Q: The target is a DUF4222 domain-containing protein from Enterobacteriaceae.

Target sequence: MNGKKIDTIEKIAMRSRGITVKEKRVRFQGVTVLFRYNEGRYDVFSDNEKVDSIETNNINQAIAEYKKKKQS

Starting antibody Fv, numbered sequentially along each chain: VH: EVQLVESGGGLVQPGGSLRLSCAASGFTISNFWMHWVRQAPGKGLEWVAAILPDDGTTYYADSVKGRFTISADTSKNTAYLQMNSLRAEDTAVYYCSRIMWSSDKTVWGQGTLVTVSS VL: DIQMTQSPSSLSASVGDRVTITCRASQDIDNFLAWYQQKPGKAPKLLIYSATSLASGVPSRFSGSRSGTDFTLTISSLQPEDFATYYCQQTFIQELTFGQGTKVEIK

Computed backbone of the complex, before any changes:
């Protein structure tokens, strides 16, 4: 298998588990928030501003943890 | 008032080096992506480099990778572009910008001219 | 990277004309697209952000629209001060890219 095909299979497997995605945008409290995966964590951006960093490789956990912090 | 002010442009020979500065006021650059964008005479806008000063993450256009280095000094609230091995095609006005994604709070500096001429 | 294909590269129009400039992204960028106006010797001026939102202080004759990866800037009634070059820009990833620009000339 060439490198592109192998790379695609790994990406599909990661998406199928629903754990780690490179980037995800979520609407929360009227703004768009970007979650960007970076070496064992999700950096969180509101517009162009980095506002949080959550140590996980699970996007759903990152979103849930961010939302929980903002509800305190 | 939010401002970006570029400085350090000038005339330089091919193969030379130059360091540009982007002084920010009215906000703290630490947690914002800061960009350099250039425009050759009579040409379009070309993105050059980006930095997130908080953790030092950088990206570069292929045309400058290995020759240019973007950096930031948060204590001086200033971003920099170190330009080495300059070529004639690097001649441009260099803009510093804080480019926002989903608001109208984008800020551009006035630009600084770099001329690379033999 | 994300390529932005802008057309036309130039146009001539009369005062009062409706002018349309298009930009196509090489992949889905959601609504993370900006339109700029630039006059000679000046930094770019933001006109539209988030594909369709008018920036503060920009005349209402300017509007933006999106259909998938196709984006349009419209000037509903061209004015003499609208002589400028216009650029689209994606803000979806940090490796930013601009369209090639559209020079608008007033006849």
């Amino acid at each position: 298998m060439n490198g592109k095909k192998i790379d695609t299979i790994e990406k599909i497997a990661m998406r199928s588990r629903g754990i780690t995605v490179k980037e995800k945008r979520v609407r929360f409290q009227g703004v768009t928030v970007l979650f960007r995966y970076n070496e064992g964590r999700y950096d969180v951006f509101s517009d162009n501003e980095k506002v949080d960093s959550i140590e996980t490789n699970n996007i759903n956990q990152a979103i849930a943890e961010y939302k929980k912090k903002k509800q305190s | 008032e939010v401002q970006l002010v570029e400085s350090g442009g000038g005339l330089v020979q091919p193969g030379g080096s130059l360091r540009l500065s982007c002084a920010a006021s009215g906000f703290t650059i630490s947690n914002f992506w800061m960009h350099w964008v250039r425009q050759a005479p009579g040409k379009g806008l070309e993105w050059v480099a980006a930095i997130l000063p908080d953790d030092g993450t950088t990206y570069y256009a292929d045309s400058v990778k290995g020759r240019f280095t973007i950096s930031a000094d948060t204590s001086k609230n200033t971003a920099y572009l170190q330009m080495n091995s300059l070529r004639a095609e690097d001649t441009a006005v260099y803009y510093c910008s804080r480019i926002m994604w989903s608001s109208d709070k984008t800020v551009w500096g006035q630009g600084t001219l770099v001329t690379v001429s033999s | 990277d994300i390529q932005m294909t802008q057309s036309p590269s130039s146009l001539s129009a009369s005062v009062g004309d409706r002018v349309t400039i298009t930009c196509r992204a090489s992949q889905d960028i959601d609504n993370f697209l900006a339109w700029y106006q630039q006059k000679p010797g000046k930094a770019p001026k933001l006109l539209i952000y988030s594909a369709t939102s008018l920036a503060s202080g920009v005349p209402s004759r300017f509007s933006g629209s999106r259909s998938g990866t196709d984006f349009t800037l419209t000037i509903s009634s061209l004015q003499p001060e609208d002589f400028a070059t216009y650029y689209c820009q994606q803000t979806f990833i940090q490796e930013l890219t601009f369209g090639q620009g559209t020079k608008v000339e007033i006849k």

A: All structures and binding changes here are computed predictions, not laboratory measurements.

Q: Take H: and L: as the binder's heavy and light chains, and unprefixed residues as the target's. With H:W33→N and H:Y59→I, is the binder predicted to hold the target more firmly?

A: No, it is predicted to hold far less firmly. In the parent sequence, H:W33 in CDR-H1 lies against F45 and N48, and H:Y59 in CDR-H2 hydrogen-bonds to R36. Asparagine offers less surface and isoleucine lacks a hydroxyl, but the variant cannot be placed reliably, so its contacts are unknown.

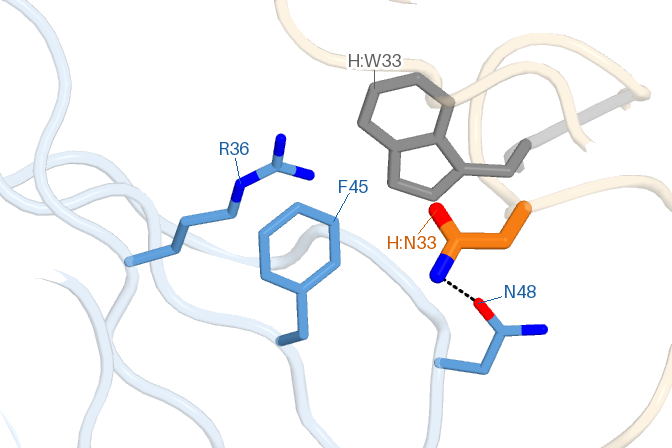
H:W33→N near R36, F45 and N48, with the old side chain gray, the new one orange and target residues blue. Here and below, any dashes link polar atoms that lie close in one sampled model; the text follows the consensus of the predictions, so the two can differ.

Q: Is weaker binding predicted for H:F32→Q with H:D54→E?

A: Yes, weaker binding is predicted. H:F32 in CDR-H1 rests against N48 and E49, while H:D54 in CDR-H2 forms a salt bridge with K50. Glutamate keeps the charge on a longer side chain, but no dependable pose emerges to show which mutation hurts.

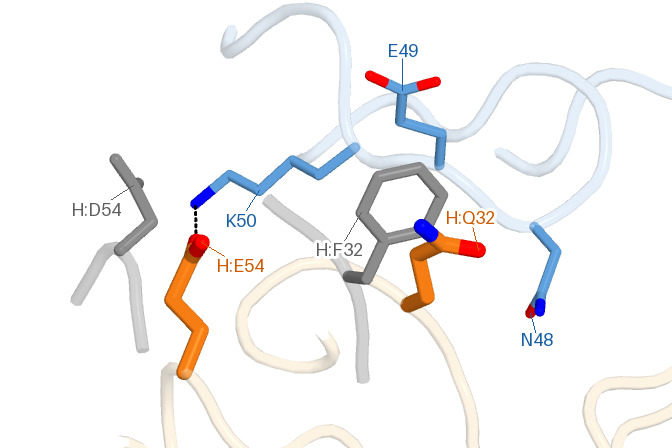
H:F32→Q and H:D54→E near N48, E49 and K50.

Q: Tell me what H:F32→L with H:R98→N does to predicted affinity.

A: It lowers predicted affinity. Leucine still meets N48 and E49, and H:N98 in CDR-H3 makes a backbone hydrogen bond to N48, which the arginine only grazed. These contacts do not explain the decline.

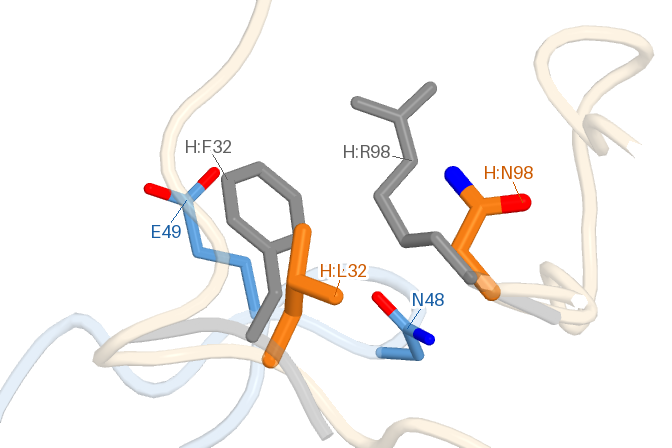
H:F32→L and H:R98→N beside N48 and E49.

Q: True or false: H:W33→L with H:Y59→H is predicted to cost the binder some binding.

A: False; predicted binding stays about the same, and the parent sequence is kept. Leucine gives up tryptophan's packing against F45 and N48 but retains the backbone hydrogen bond to N48. Histidine preserves the hydrogen bond to R36 and also leans against it. New contacts, including H:T57 with N38, may compensate.

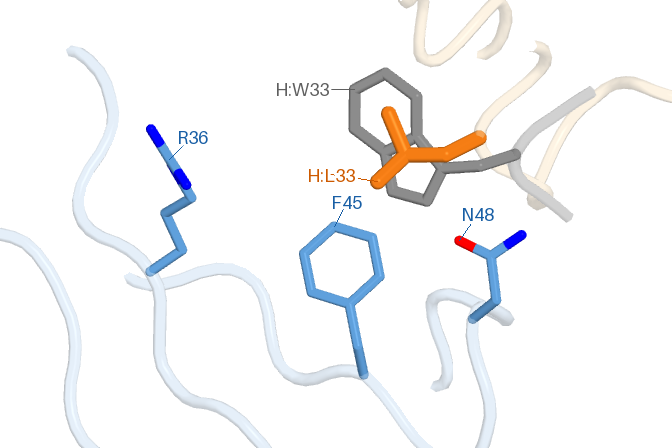
H:W33→L with R36, F45 and N48.

Q: Is H:W101→Y with H:S102→K tolerated without loss of predicted affinity?

A: No, much predicted affinity is lost. In CDR-H3, H:W101 covers L34, F45, D47 and N48, and both positions hydrogen-bond to D47 through the backbone. The variant's placement is uncertain. A smaller ring and a positive charge near R27 are both plausible liabilities.

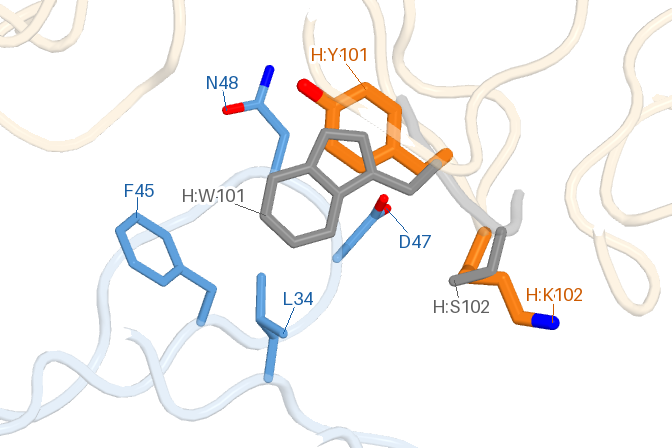
H:W101→Y and H:S102→K near L34, F45, D47 and N48.

Q: Does H:D55→T with H:S102→E confer improved recognition of the target?

A: Yes, predicted recognition improves, and this becomes the parent sequence. H:E102 keeps serine's backbone bond to D47 while adding a salt bridge with R27 and hydrogen bonds to T32, including its backbone. In CDR-H2, threonine removes a negative charge near D43 and only brushes the target. Either mutation could help, though the new bonds point toward glutamate.

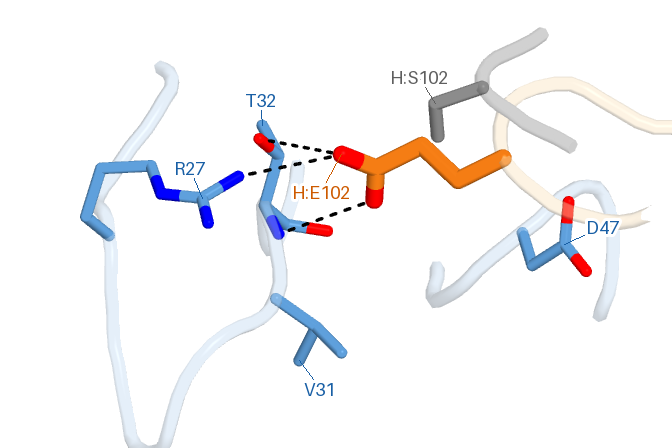
H:S102→E with R27, V31, T32 and D47.

Q: With H:W101→F and L:F32→W, is the binder expected to grip more firmly?

A: No, far less firmly in the prediction. H:F101 still bonds to D47 and touches N48, but loses L34 and F45, probably because its smaller ring cannot span that hydrophobic patch. In CDR-L1, the new tryptophan reaches R25 as well as T32, yet H:W33 loses its bond to N48.

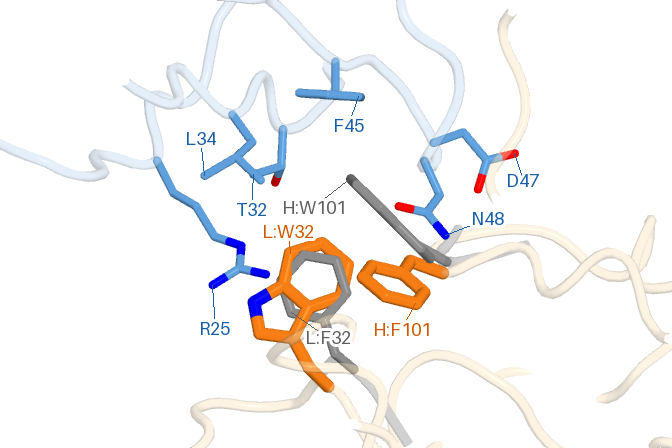
H:W101→F and L:F32→W with R25, T32, L34, F45, D47 and N48.

Q: Is the variant with H:W33→F and H:E102→R expected to bind less well than the parent sequence?

A: Yes, much weaker binding is predicted. Arginine replaces the salt bridge to R27 with a like-charge encounter and drops the bonds to T32. H:F33 keeps F45 and the backbone bond to N48 but no longer lies against R36 or N48. Since leucine was tolerated there in another pairing, charge reversal seems the likelier cause.

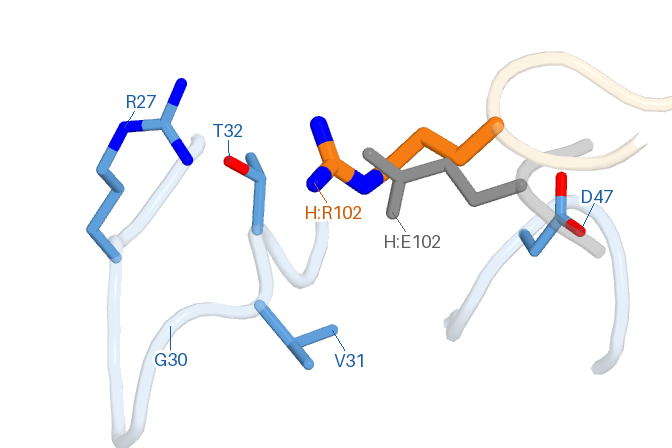
H:E102→R with R27, G30, V31, T32 and D47.

Q: Tell me what H:F32→R with H:T55→D does to computed affinity.

A: It raises predicted affinity, and both mutations enter the parent sequence. Arginine's long side chain preserves the packing against N48 and E49, and its positive tip adds a salt bridge with E49. The restored H:D55 hydrogen-bonds to N38, though it again sits near the like-charged D43. Either new bond may contribute, even as some packing is lost, including H:W33 against F45.

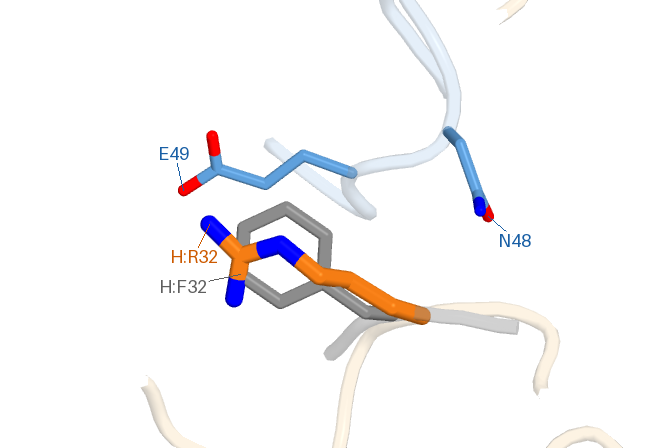
H:F32→R beside N48 and E49.

Q: True or false: H:L52→V with H:E102→M is expected to sacrifice some binding.

A: True, a large loss is predicted. Valine in CDR-H2 still touches F45, as leucine did. Methionine lies against T32 and D47, but the R27 salt bridge and T32 hydrogen bonds disappear. That suggests bulk cannot substitute for the carboxylate, even with H:D55 gaining salt bridges to R41 and K50.

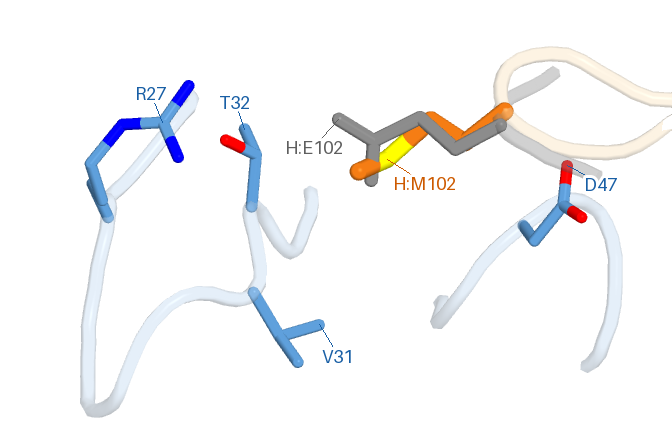
H:E102→M with R27, V31, T32 and D47.

Q: Is H:T106→N with L:F32→L tolerated without loss of modelled affinity?

A: Yes, predicted affinity is about unchanged, so the parent sequence stays. Neither residue at H:106 in CDR-H3 makes lasting contact with the target. Leucine meets T32 just as phenylalanine did, suggesting that this contact needs no aromatic ring.

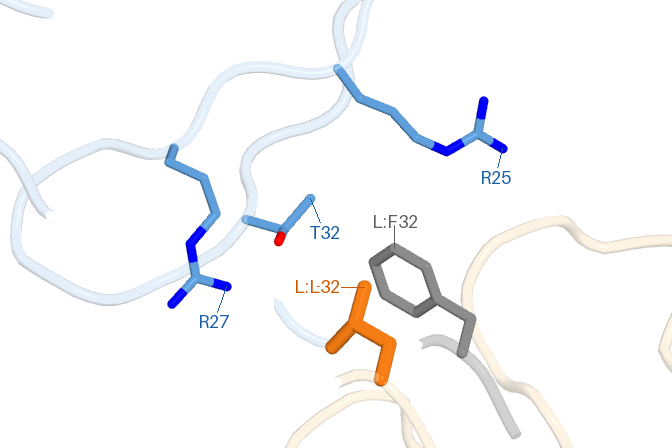
L:F32→L with R25, R27 and T32.

Q: Does H:W33→Y with H:W101→F improve recognition?

A: No, predicted recognition worsens sharply. H:Y33 hydrogen-bonds to R36 and touches F45, but loses the backbone bond to N48, while H:Y59 loses its own bond to R36. H:F101 again leaves L34 and F45, a recurring change that casts suspicion on it.

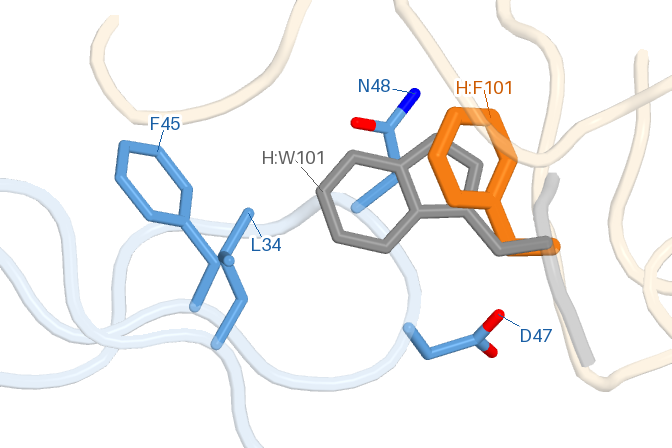
H:W101→F with L34, F45, D47 and N48.

Q: Is H:R32→S with H:M100→Y predicted to give a firmer hold?

A: No, the modelled hold is weaker. Serine makes no sustained target contact, forfeiting the E49 salt bridge and the packing around it. Tyrosine in CDR-H3 simply rests against D47, as methionine did, so the missing arginine is the more probable explanation.

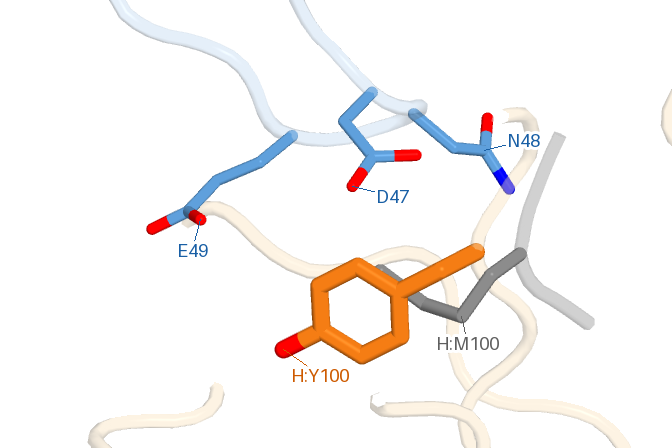
H:M100→Y with D47, N48 and E49.

Q: Is poorer binding expected from H:L52→I with H:T57→I?

A: Yes, far poorer binding is predicted. H:I52 still meets F45, and position H:57 in CDR-H2 goes from skimming R36 to skimming N38. H:D55 trades its N38 hydrogen bond for a K50 salt bridge. These changes hardly explain so large a drop. Isoleucine and valine both branch close to the backbone and may fit H:52 poorly, but neither appears alone.

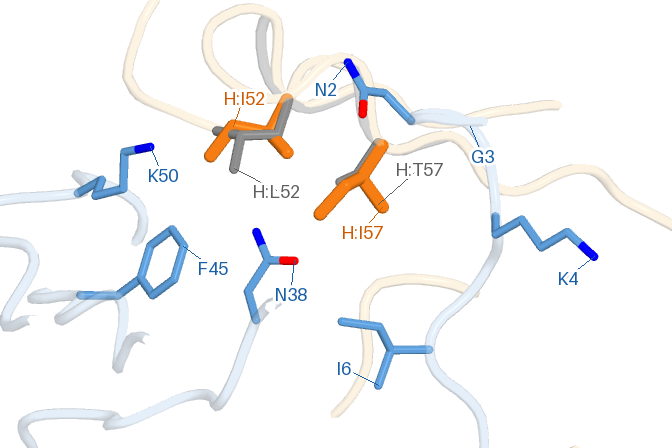
H:T57→I and H:L52→I with N2, G3, K4, I6, N38, F45 and K50, the old binder overlaid on the new pose.

Q: Tell me how H:W33→N with H:W101→M affects computed affinity.

A: It greatly lowers predicted affinity. The binder shifts, with H:N33 contacting E55 and H:M101 contacting E55 and T56. Both abandon the surface around N48, which suggests that the tryptophans, singly or together, help hold the binder there.

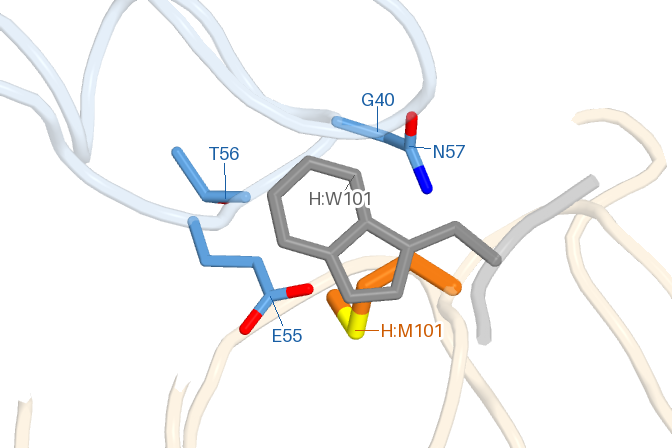
H:W101→M with G40, E55, T56 and N57, the old binder overlaid on the new pose.

Q: True or false: H:E102→Q with L:F92→T is predicted to give up some binding.

A: True, much predicted binding is lost, and the pose moves. Glutamine resembles glutamate in shape and still bonds to the T32 backbone, but without charge it forms no salt bridge with R27. In CDR-L3, threonine keeps the backbone bond to R25 but loses phenylalanine's packing against it. Both losses could matter.

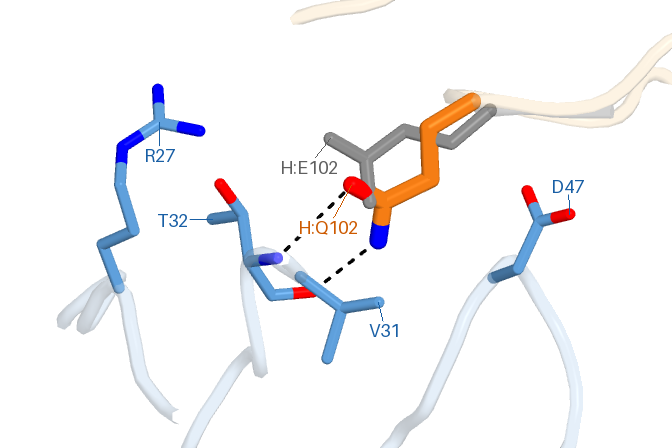
H:E102→Q with R27, V31, T32 and D47.

Q: Can the binder take H:Y59→F with H:W101→F without losing predicted affinity?

A: No, predicted affinity falls steeply. Lacking the hydroxyl, H:F59 cannot hydrogen-bond to R36 and loses regular contact with the target. H:F101 once more misses L34 and F45, and the H:W33 bond to N48 also disappears.

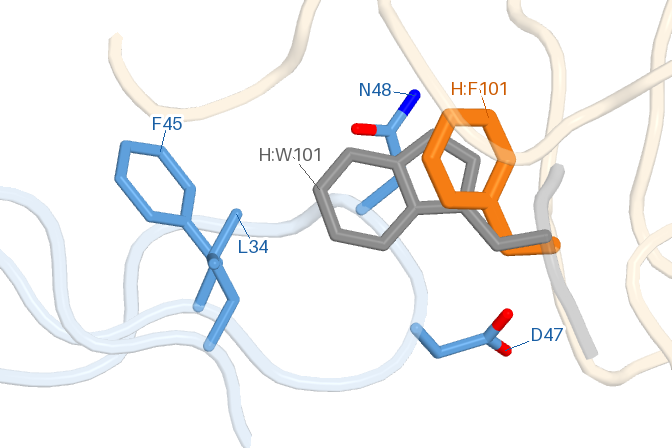
H:W101→F with L34, F45, D47 and N48.

Q: Which design comes out best overall?

A: The one carrying H:F32→R and H:S102→E, with H:D55 back as it began. It is predicted to bind far better than the start, although its modelled interface is only moderately confident.

Final sequence: VH: EVQLVESGGGLVQPGGSLRLSCAASGFTISNRWMHWVRQAPGKGLEWVAAILPDDGTTYYADSVKGRFTISADTSKNTAYLQMNSLRAEDTAVYYCSRIMWESDKTVWGQGTLVTVSS VL: DIQMTQSPSSLSASVGDRVTITCRASQDIDNFLAWYQQKPGKAPKLLIYSATSLASGVPSRFSGSRSGTDFTLTISSLQPEDFATYYCQQTFIQELTFGQGTKVEIK

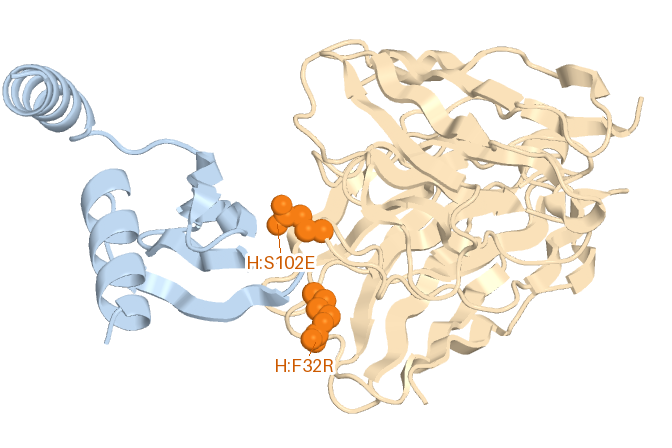
The final complex, with the target pale blue, the binder pale orange and side chains that differ from the start as orange spheres.

Q: What does this target want from a binder?

A: The predictions favor tryptophan at H:101, spanning L34 and F45 on the target's strands and the D47–N48 loop. Around it they favor complementary charges: glutamate at H:102 for R27 and T32, arginine at H:32 for E49, and aspartate at H:54 for K50. They also support a hydrogen-bonding side chain at H:59 for R36, leucine at H:52 against F45, and phenylalanine at L:92 against R25. Backbone hydrogen bonds to D47 and N48 appear worth preserving.

Leucine looks acceptable at L:32, and at H:33 alongside histidine at H:59. The predictions discourage smaller side chains at H:101, neutral or positive replacements for H:E102, and valine or isoleucine at H:52. Because every trial pairs mutations, these individual preferences remain inferences.